The site on this target, a putative SPP1-family phage head-tail adaptor, poses a problem in mixed chemistry. It is made mostly of strands, where aliphatic and aromatic side chains lie among acidic and basic ones, so a partner has to cover greasy surface while satisfying nearby charges and backbone groups. The binder was a nanobody of 115 residues. All structures and statements about binding here come from computation, not experiment.

Target: MPKKQTNNLRWKALLVVLTSDVDENDRPTIIRTFKRDIYFQDIGTTAQEKYLSLQAKTDVVRRIKVRWDKTITEKDNGIRIDGVDFNITRIYTDTEKREMELSLAYVN

Starting nanobody: EVQLVESGGGLVQAGESLRLSCAASGSSISNYDGGWYRQPPGKQREGVAAIERNGSISYAESVKGRFAISKANAKNTVYLQMNSLRPEDTAVYYCKVSNMADSYWGQGTQVTVSS

A model of the two together, with the target as the first chain:
């Protein structure tokens, strides 16, 4: 039987793992590999405002709310939204509500 | 509503290849992201590969360089080409398609890799 799951946070991104490596010229680089889908709500914005921000691909720091997952860290993880990579610059955790807020910056 | 049916699993020897197919029906998957997950025996389900609607592709570290995901919108199908299979790739493989509102999962197809 087919499975259906409704997304309760309304937006989808990829949670990625950051690993240090070198490129073809032995320069330091960060490799981003897929871990899982992650669902989020943009903090303080409407869905339309969030959609427009993604269309413009702005460089502004974003804050998103996700389900609490203690394995997510600024050092080891990143967020990919519609093909655009972000670094996690800060995590605020609300364990009582089982939620966390991730502050995001564009990858240089 | 989207219904997904995986196929292409089976028993193979280490080093061989398999191609998994995930045929969608009910609606077009053009506006959905595609993905593959797997559940090894006795372990939690883990992500394998993702392909976003814009064509961006991501792989788990353990399969990078060996597996290739693709989505053929005209055939309403998501694929996973699995090369250089190893015994640790043994798992039930699940297809997923998703967007902002909904996600859908297939029933899974068993892949067993013997040494």
């Amino acid at each position: 039987m087919p499975k259906k799951q409704t997304n309760n946070l309304r937006w989808k991104a990829l949670l990625v793992v950051l690993t240090s490596d070198v490129d073809e010229n032995d320069r330091p680089t960060i490799i981003r590999t897929f871990k899982r889908d992650i669902y989020f709500q943009d903090i303080g914005t409407t869905a339309q405002e969030k959609y427009l921000s993604l269309q413009a691909k702005t460089d502004v720091v974003r804050r998103i709310k996700v389900r609490w997952d203690k394995t997510i860290t600024e050092k080891d993880n990143g967020i990919r939204i519609d093909g655009v990579d972000f670094n996690i610059t800060r995590i605020y955790t609300d364990t009582e509500k089982r939620e966390m807020e991730l502050s995001l910056a564009y990858v240089n | 509503e989207v219904q997904l049916v995986e196929s292409g699993g089976g028993l193979v020897q280490a080093g061989e290849s398999l191609r998994l197919s995930c045929a969608a029906s009910g609606s077009s998957i053009s506006n959905y992201d595609g993905g593959w997950y797997r559940q090894p025996p006795g372990k939690q389900r883990e992500g394998v590969a993702a392909i976003e609607r814009n064509g961006s592709i991501s792989y788990a570290e353990s399969v990078k360089g060996r597996f290739a995901i693709s989505k053929a919108n005209a055939k309403n199908t998501v694929y996973l080409q699995m090369n250089s299979l190893r015994p640790e790739d043994t798992a039930v493989y699940y297809c997923k398609v998703s967007n902002m509102a909904d996600s859908y999962w297939g029933q899974g197809t068993q892949v067993t890799v013997s040494s």

Numbering runs sequentially along each chain and follows no antibody scheme. In the starting model, the nanobody's framework and CDR2 lay along target residues Thr33 to Asp37, CDR2 also reached the target's Asp82 loop, and CDR3 ran past target Asn7, Trp11 and Tyr39. Each trial modified the reference, meaning the best design so far, and was compared with it.

## Trial 1

With K96S + A101K, both in CDR3, computed binding went down. Lys96 had formed a salt bridge with target Asp37 and a hydrogen bond with target Tyr39, while Ala101 bonded backbone to backbone with target Asn7. The variant could not be placed reliably. Losing the salt bridge is a plausible cause, though both positions changed together.

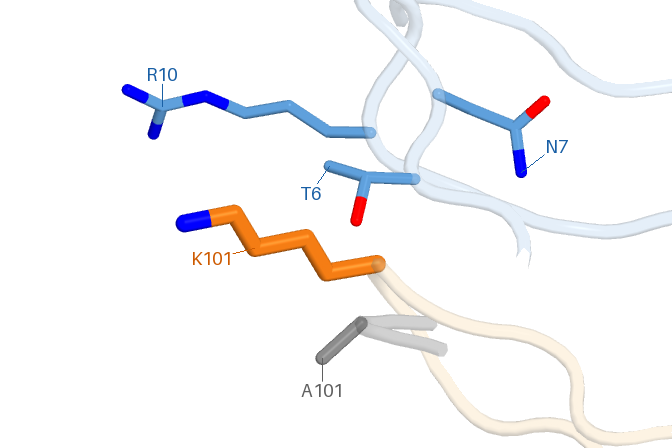
A101K near target Thr6, Asn7 and Arg10, with the old side chain gray, the new one orange and target residues blue. Here and below, any dashes link polar atoms that lie close in one sampled model; the description keeps to bonds found in a majority of the models.

## Trial 2

D33T + D102L made the modelled interaction much weaker. Asp33 in CDR1 had lain against target Lys12 in a salt bridge, whereas Asp102 in CDR3 only grazed the target. No dependable pose emerged. I suspect Thr33, which cannot supply the charge, but neither substitution was tested alone.

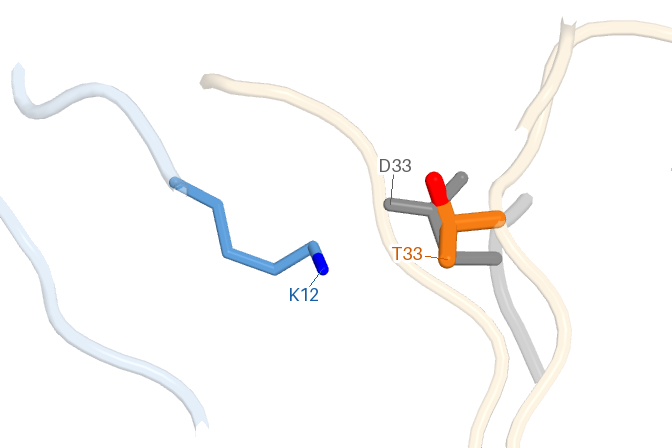
D33T beside target Lys12.

## Trial 3

The modelled interaction got weaker with N54E + M100I. Asn54 in CDR2 had hydrogen-bonded to the backbone of target Asp82, and Met100 in CDR3 had rested on target Trp11, its backbone bonding to target Asn7. The new pose was uncertain, so repulsion between Glu54 and the target aspartate remains a conjecture.

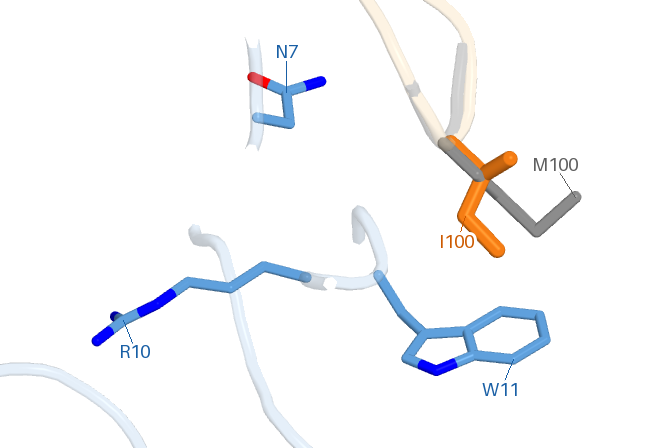
M100I with target Asn7, Arg10 and Trp11.

## Trial 4

A50Y + A101L lowered computed binding. Ala50 in CDR2 had nestled against target Leu14 and Phe34, and Ala101 had offered its backbone to target Asn7. Both replacements add bulk, but without a trustworthy pose, crowding could not be assigned to either.

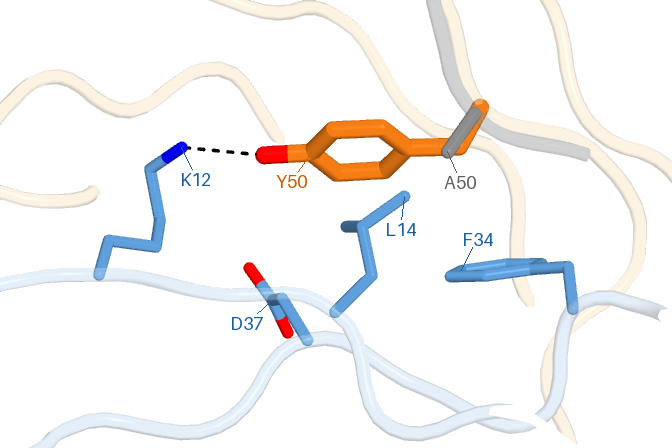
A50Y among target Lys12, Leu14, Phe34 and Asp37.

## Trial 5

K96R alone weakened the modelled interaction and left the pose unresolved. Arginine keeps the positive charge, so charge alone seems insufficient. The lysine's compact amino group probably fitted between target Asp37 and Tyr39 better than a broad guanidinium could.

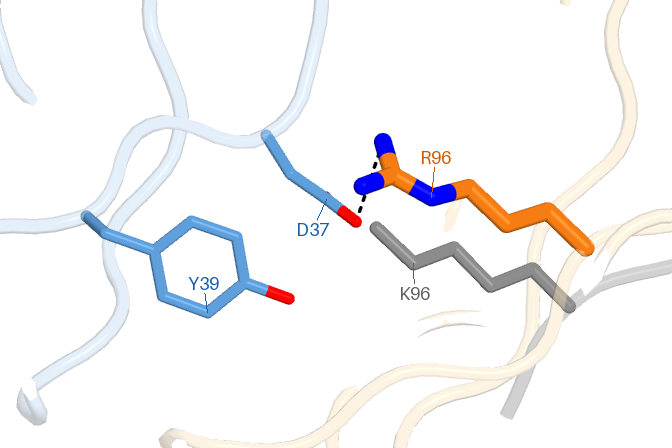
K96R next to target Asp37 and Tyr39.

## Trial 6

M100F left computed binding about level, and the starting design remained the reference. Phenylalanine covered target Trp11 as methionine had. The backbone bond to target Asn7 disappeared, while binder Ser98 gained a hydrogen bond to target Asp37. An aromatic ring here brought no evident net advantage.

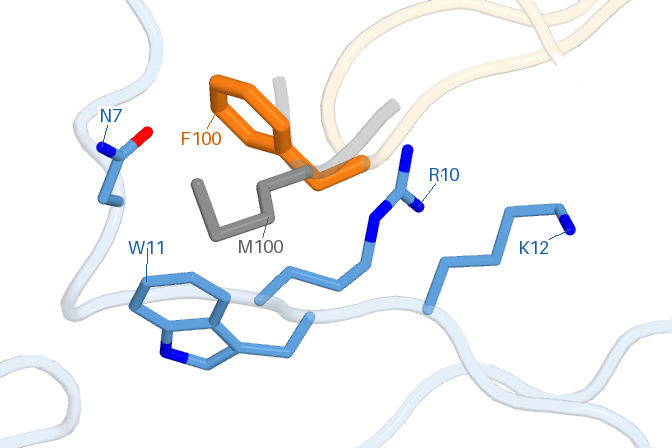
M100F with target Asn7, Arg10, Trp11 and Lys12.

## Trial 7

After A50V, computed binding went down sharply, and the complex could not be modelled with confidence. Valine ought to suit target Leu14 and Phe34 chemically, so I infer that the space the alanine occupied was too tight for a branched side chain.

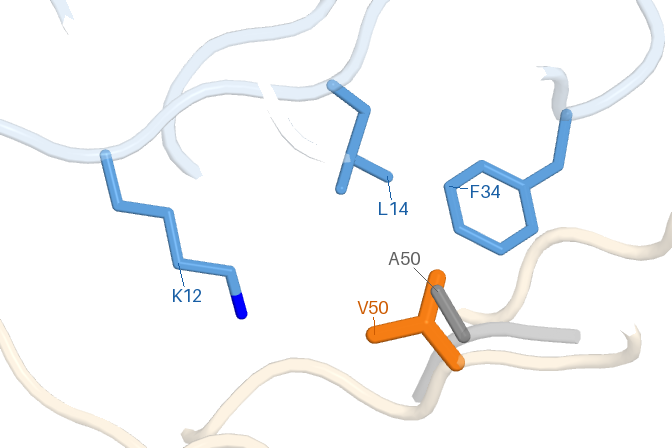
A50V facing target Lys12, Leu14 and Phe34.

## Trial 8

A101G + S103D, both in CDR3, made the modelled interaction much stronger and became the reference. The backbone bond at position 101 moved from target Asn7 to Arg10, perhaps helped by glycine's flexibility. Ser103 had only brushed target Gln5 and Tyr39, but Asp103 lay against that tyrosine and hydrogen-bonded to it, as suits a carboxylate near a phenol. Binder Ser58 and Ser98 lost their packing against target Phe34 and Lys12, respectively. This trial alone could not divide the credit.

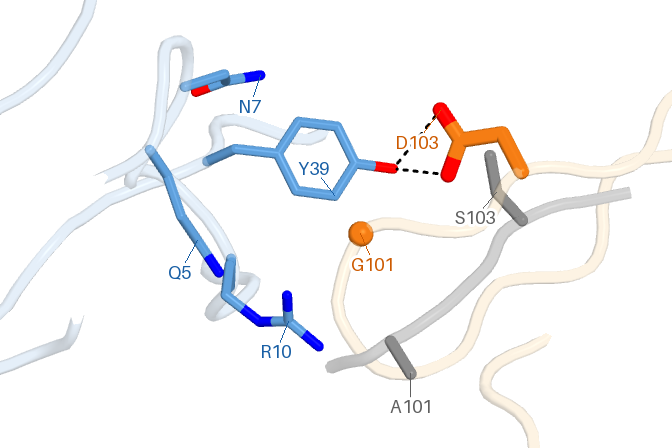
A101G + S103D with target Gln5, Asn7, Arg10 and Tyr39.

## Trial 9

A50L made the modelled interaction far weaker than in the new reference, with no reliable pose. Leucine lacks valine's beta branch, so size now looked the likelier obstacle against target Leu14 and Phe34.

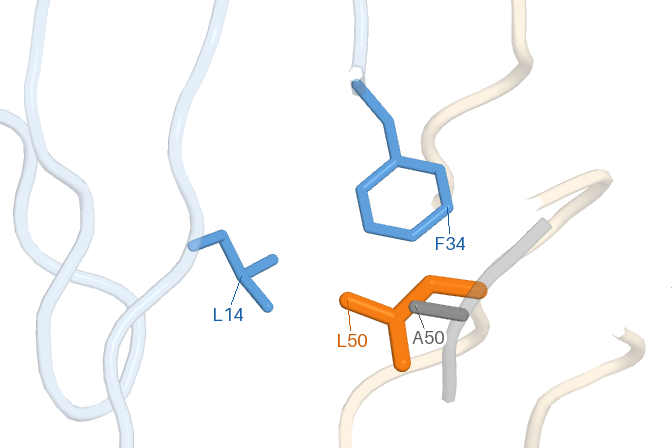
A50L against target Leu14 and Phe34.

## Trial 10

Computed binding fell steeply with S58Y in CDR2. The tyrosine kept serine's hydrogen bond to target Arg80 and added packing against that residue and target Leu14. Meanwhile binder Glu52 formed a salt bridge with Arg80 and gave up its contacts with target Asp82, including a backbone hydrogen bond. That rearrangement may have cost more than the ring gained, though the contacts do not clearly explain so large a drop.

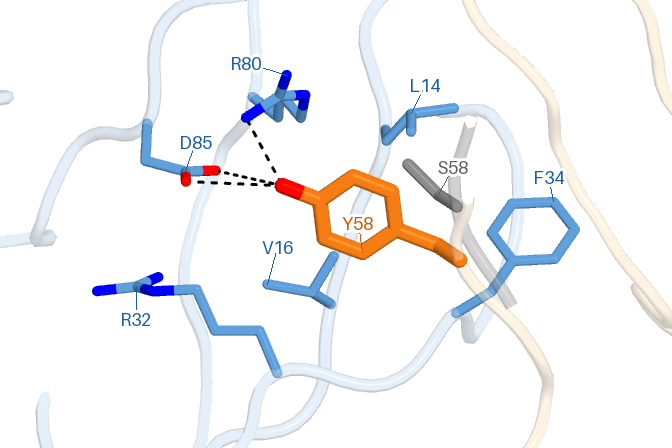
S58Y with target Leu14, Val16, Arg32, Phe34, Arg80 and Asp85.

## Trial 11

E52T + S98F sent computed binding far down. Glu52 in CDR2 had touched target Leu14 and Asp82 and hydrogen-bonded to the backbone of target Asp82 and Gly83; Ser98 in CDR3 made only glancing contact. Threonine may be too short or phenylalanine too large, and the uncertain pose could not distinguish these possibilities.

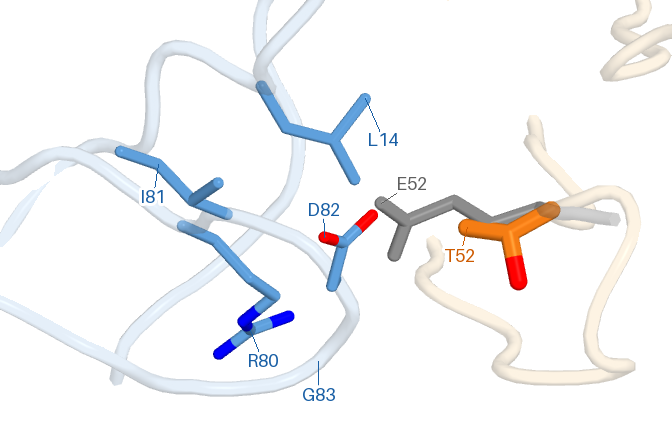
E52T, laid onto the reference's pose, with target Leu14, Arg80, Ile81, Asp82 and Gly83.

## Trial 12

D103G weakened the modelled interaction. Glycine hardly reached target Tyr39, losing both the aspartate's hydrogen bond and its packing, which suggested that this side chain was contributing.

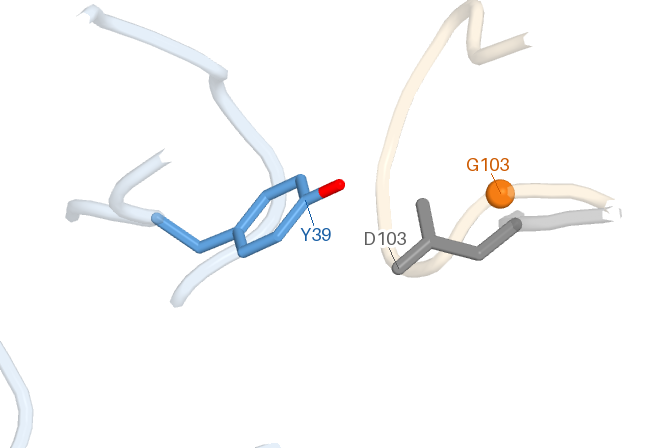
D103G beside target Tyr39.

## Trial 13

The modelled interaction became much weaker with E52Q + Y59E, both in CDR2. Gln52 kept its contact with target Leu14 and its bond to the target's Gly83 backbone. It relieved the like-charge pairing with target Asp82, but also lost the packing and backbone bond there. Glu59 preserved the tyrosine's main-chain bond to target Phe34. The lost Asp82 contacts may matter, although Y59E could also be responsible.

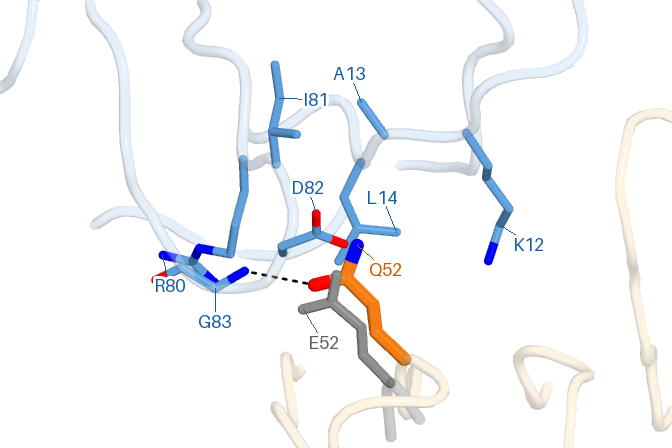
E52Q with target Lys12, Ala13, Leu14, Arg80, Ile81, Asp82 and Gly83.

## Trial 14

E52Y by itself reduced computed binding greatly, leaving no credible pose. A rigid ring probably could not reproduce the glutamate's bonds to the target backbone at Asp82 and Gly83, which appeared to be worth the nearby like charge.

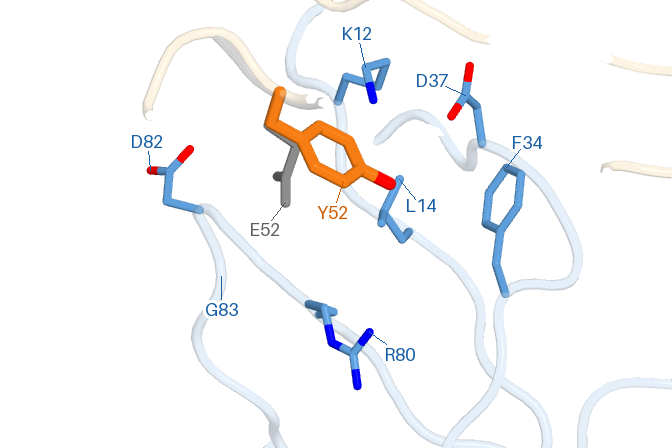
E52Y, laid onto the reference's pose, with target Lys12, Leu14, Phe34, Asp37, Arg80, Asp82 and Gly83.

## Trial 15

With D103S, computed binding went down. The restored serine only skimmed target Tyr39, its hydroxyl failing to replace the carboxylate's hydrogen bond. Because Gly101 stayed in place, this reversion isolated a contribution from Asp103, without ruling out one from the glycine.

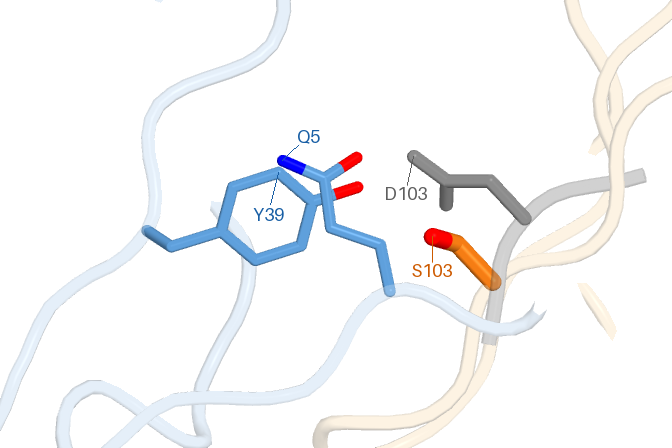
D103S near target Gln5 and Tyr39.

## Trial 16

K96Y weakened the modelled interaction severely, and the pose was again unreliable. Tyrosine cannot form lysine's salt bridge with target Asp37. Together with the serine and arginine variants, this pointed to a need for both lysine's charge and its shape.

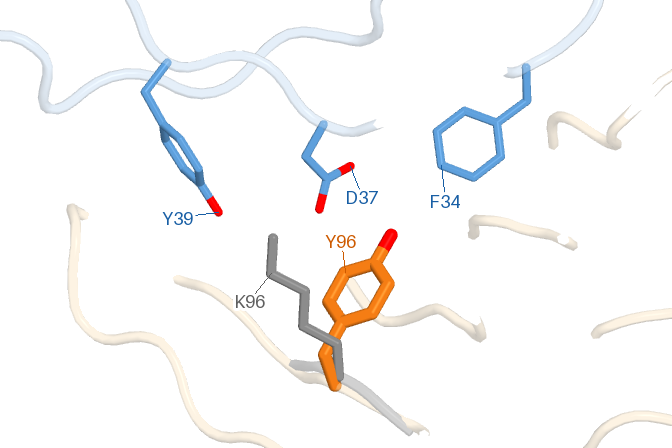
K96Y, laid onto the reference's pose, with target Phe34, Asp37 and Tyr39.

## Trial 17

A large fall in computed binding followed A50T + S98M. Ala50 had fitted against target Leu14 and Phe34, while Ser98 lightly touched target Lys12, Asp37 and Tyr39. The variant's placement was doubtful. Threonine is shaped like valine, so crowding at position 50 would fit the earlier results, but Met98 may share the blame.

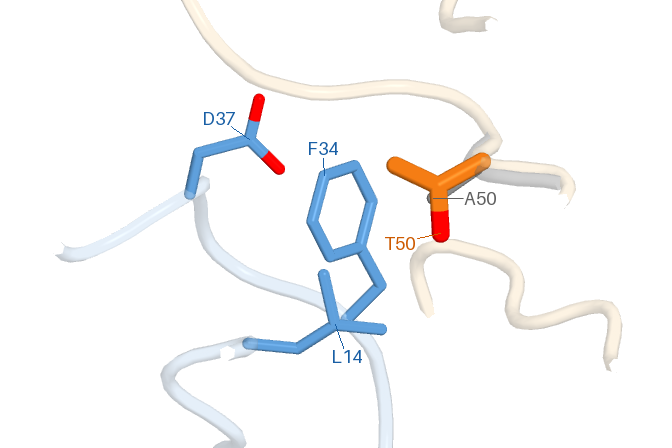
A50T, laid onto the reference's pose, with target Leu14, Phe34 and Asp37.

## Trial 18

S58L raised computed binding greatly and was carried forward into the reference. Leucine gave up serine's hydrogen bond to target Arg80 and settled against target Leu14, Thr33 and Phe34. Arg80 found new partners in binder Ser56 and the backbone of binder Ile57, and binder Ser98 regained its packing against target Lys12. Unlike tyrosine, leucine seemed to fill this hydrophobic patch without drawing binder Glu52 away from its loop contacts.

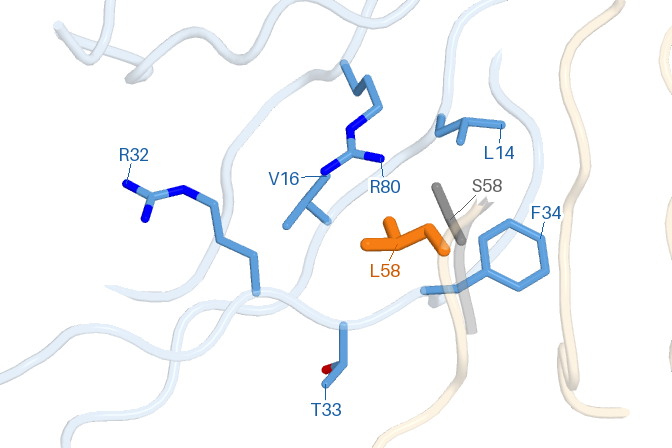
S58L among target Leu14, Val16, Arg32, Thr33, Phe34 and Arg80.

## Trial 19

M100G + G101I left the modelled interaction essentially unchanged, so the reference stood. Gly100 scarcely met target Trp11, which methionine had covered, and Ile101 only grazed target Arg10, without the backbone bond. The contacts do not explain the tie, but this stretch of CDR3 appeared fairly tolerant.

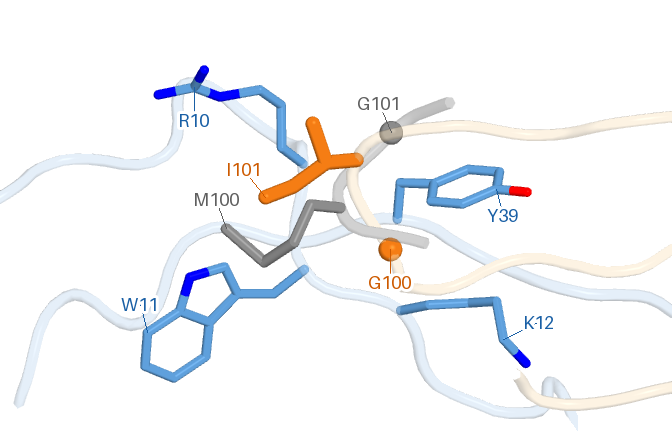
M100G + G101I with target Arg10, Trp11, Lys12 and Tyr39.

## What the target wants

The best design came from trial 18 and carried S58L + A101G + S103D. Its pose was predicted with confidence, and its computed binding was far above that of the start.

Final nanobody: EVQLVESGGGLVQAGESLRLSCAASGSSISNYDGGWYRQPPGKQREGVAAIERNGSILYAESVKGRFAISKANAKNTVYLQMNSLRPEDTAVYYCKVSNMGDDYWGQGTQVTVSS

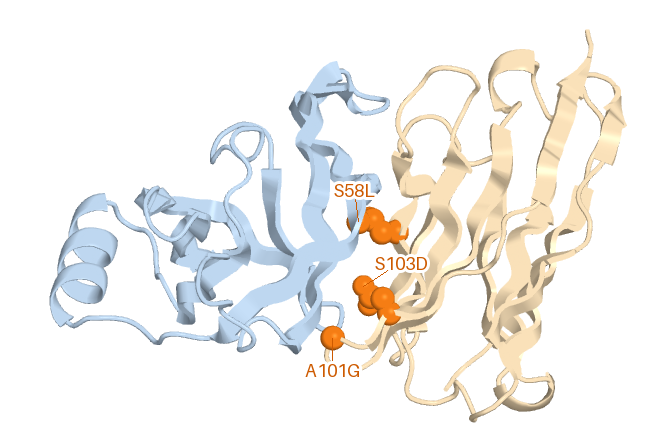
The final complex, with the target pale blue, the binder pale orange and side chains that differ from the start as orange spheres.

The predictions favor a closely fitted cover for target Leu14 and Phe34, with a small alanine at binder position 50 and an aliphatic leucine at 58. Around this they favor specific polar partners: binder Lys96 for target Asp37 and Tyr39, binder Asp103 for the same tyrosine, and binder Glu52 for the backbone of target Asp82 and Gly83. Binder Asp33 opposite target Lys12 and binder Asn54 at the Asp82 loop also look worth keeping, although they were changed only in pairs. Framework Tyr37 and the main-chain bonds from binder Gly47 and Tyr59 held the target's Phe34 to Asp37 strand in the model, but their importance was never isolated.

The models argue against enlarging binder position 50, putting tyrosine at 52 or 58, shortening Asp103, or replacing Lys96, even with arginine. Positions 100 and 101 appear to offer more latitude. Whether any of these designs really binds remains unknown.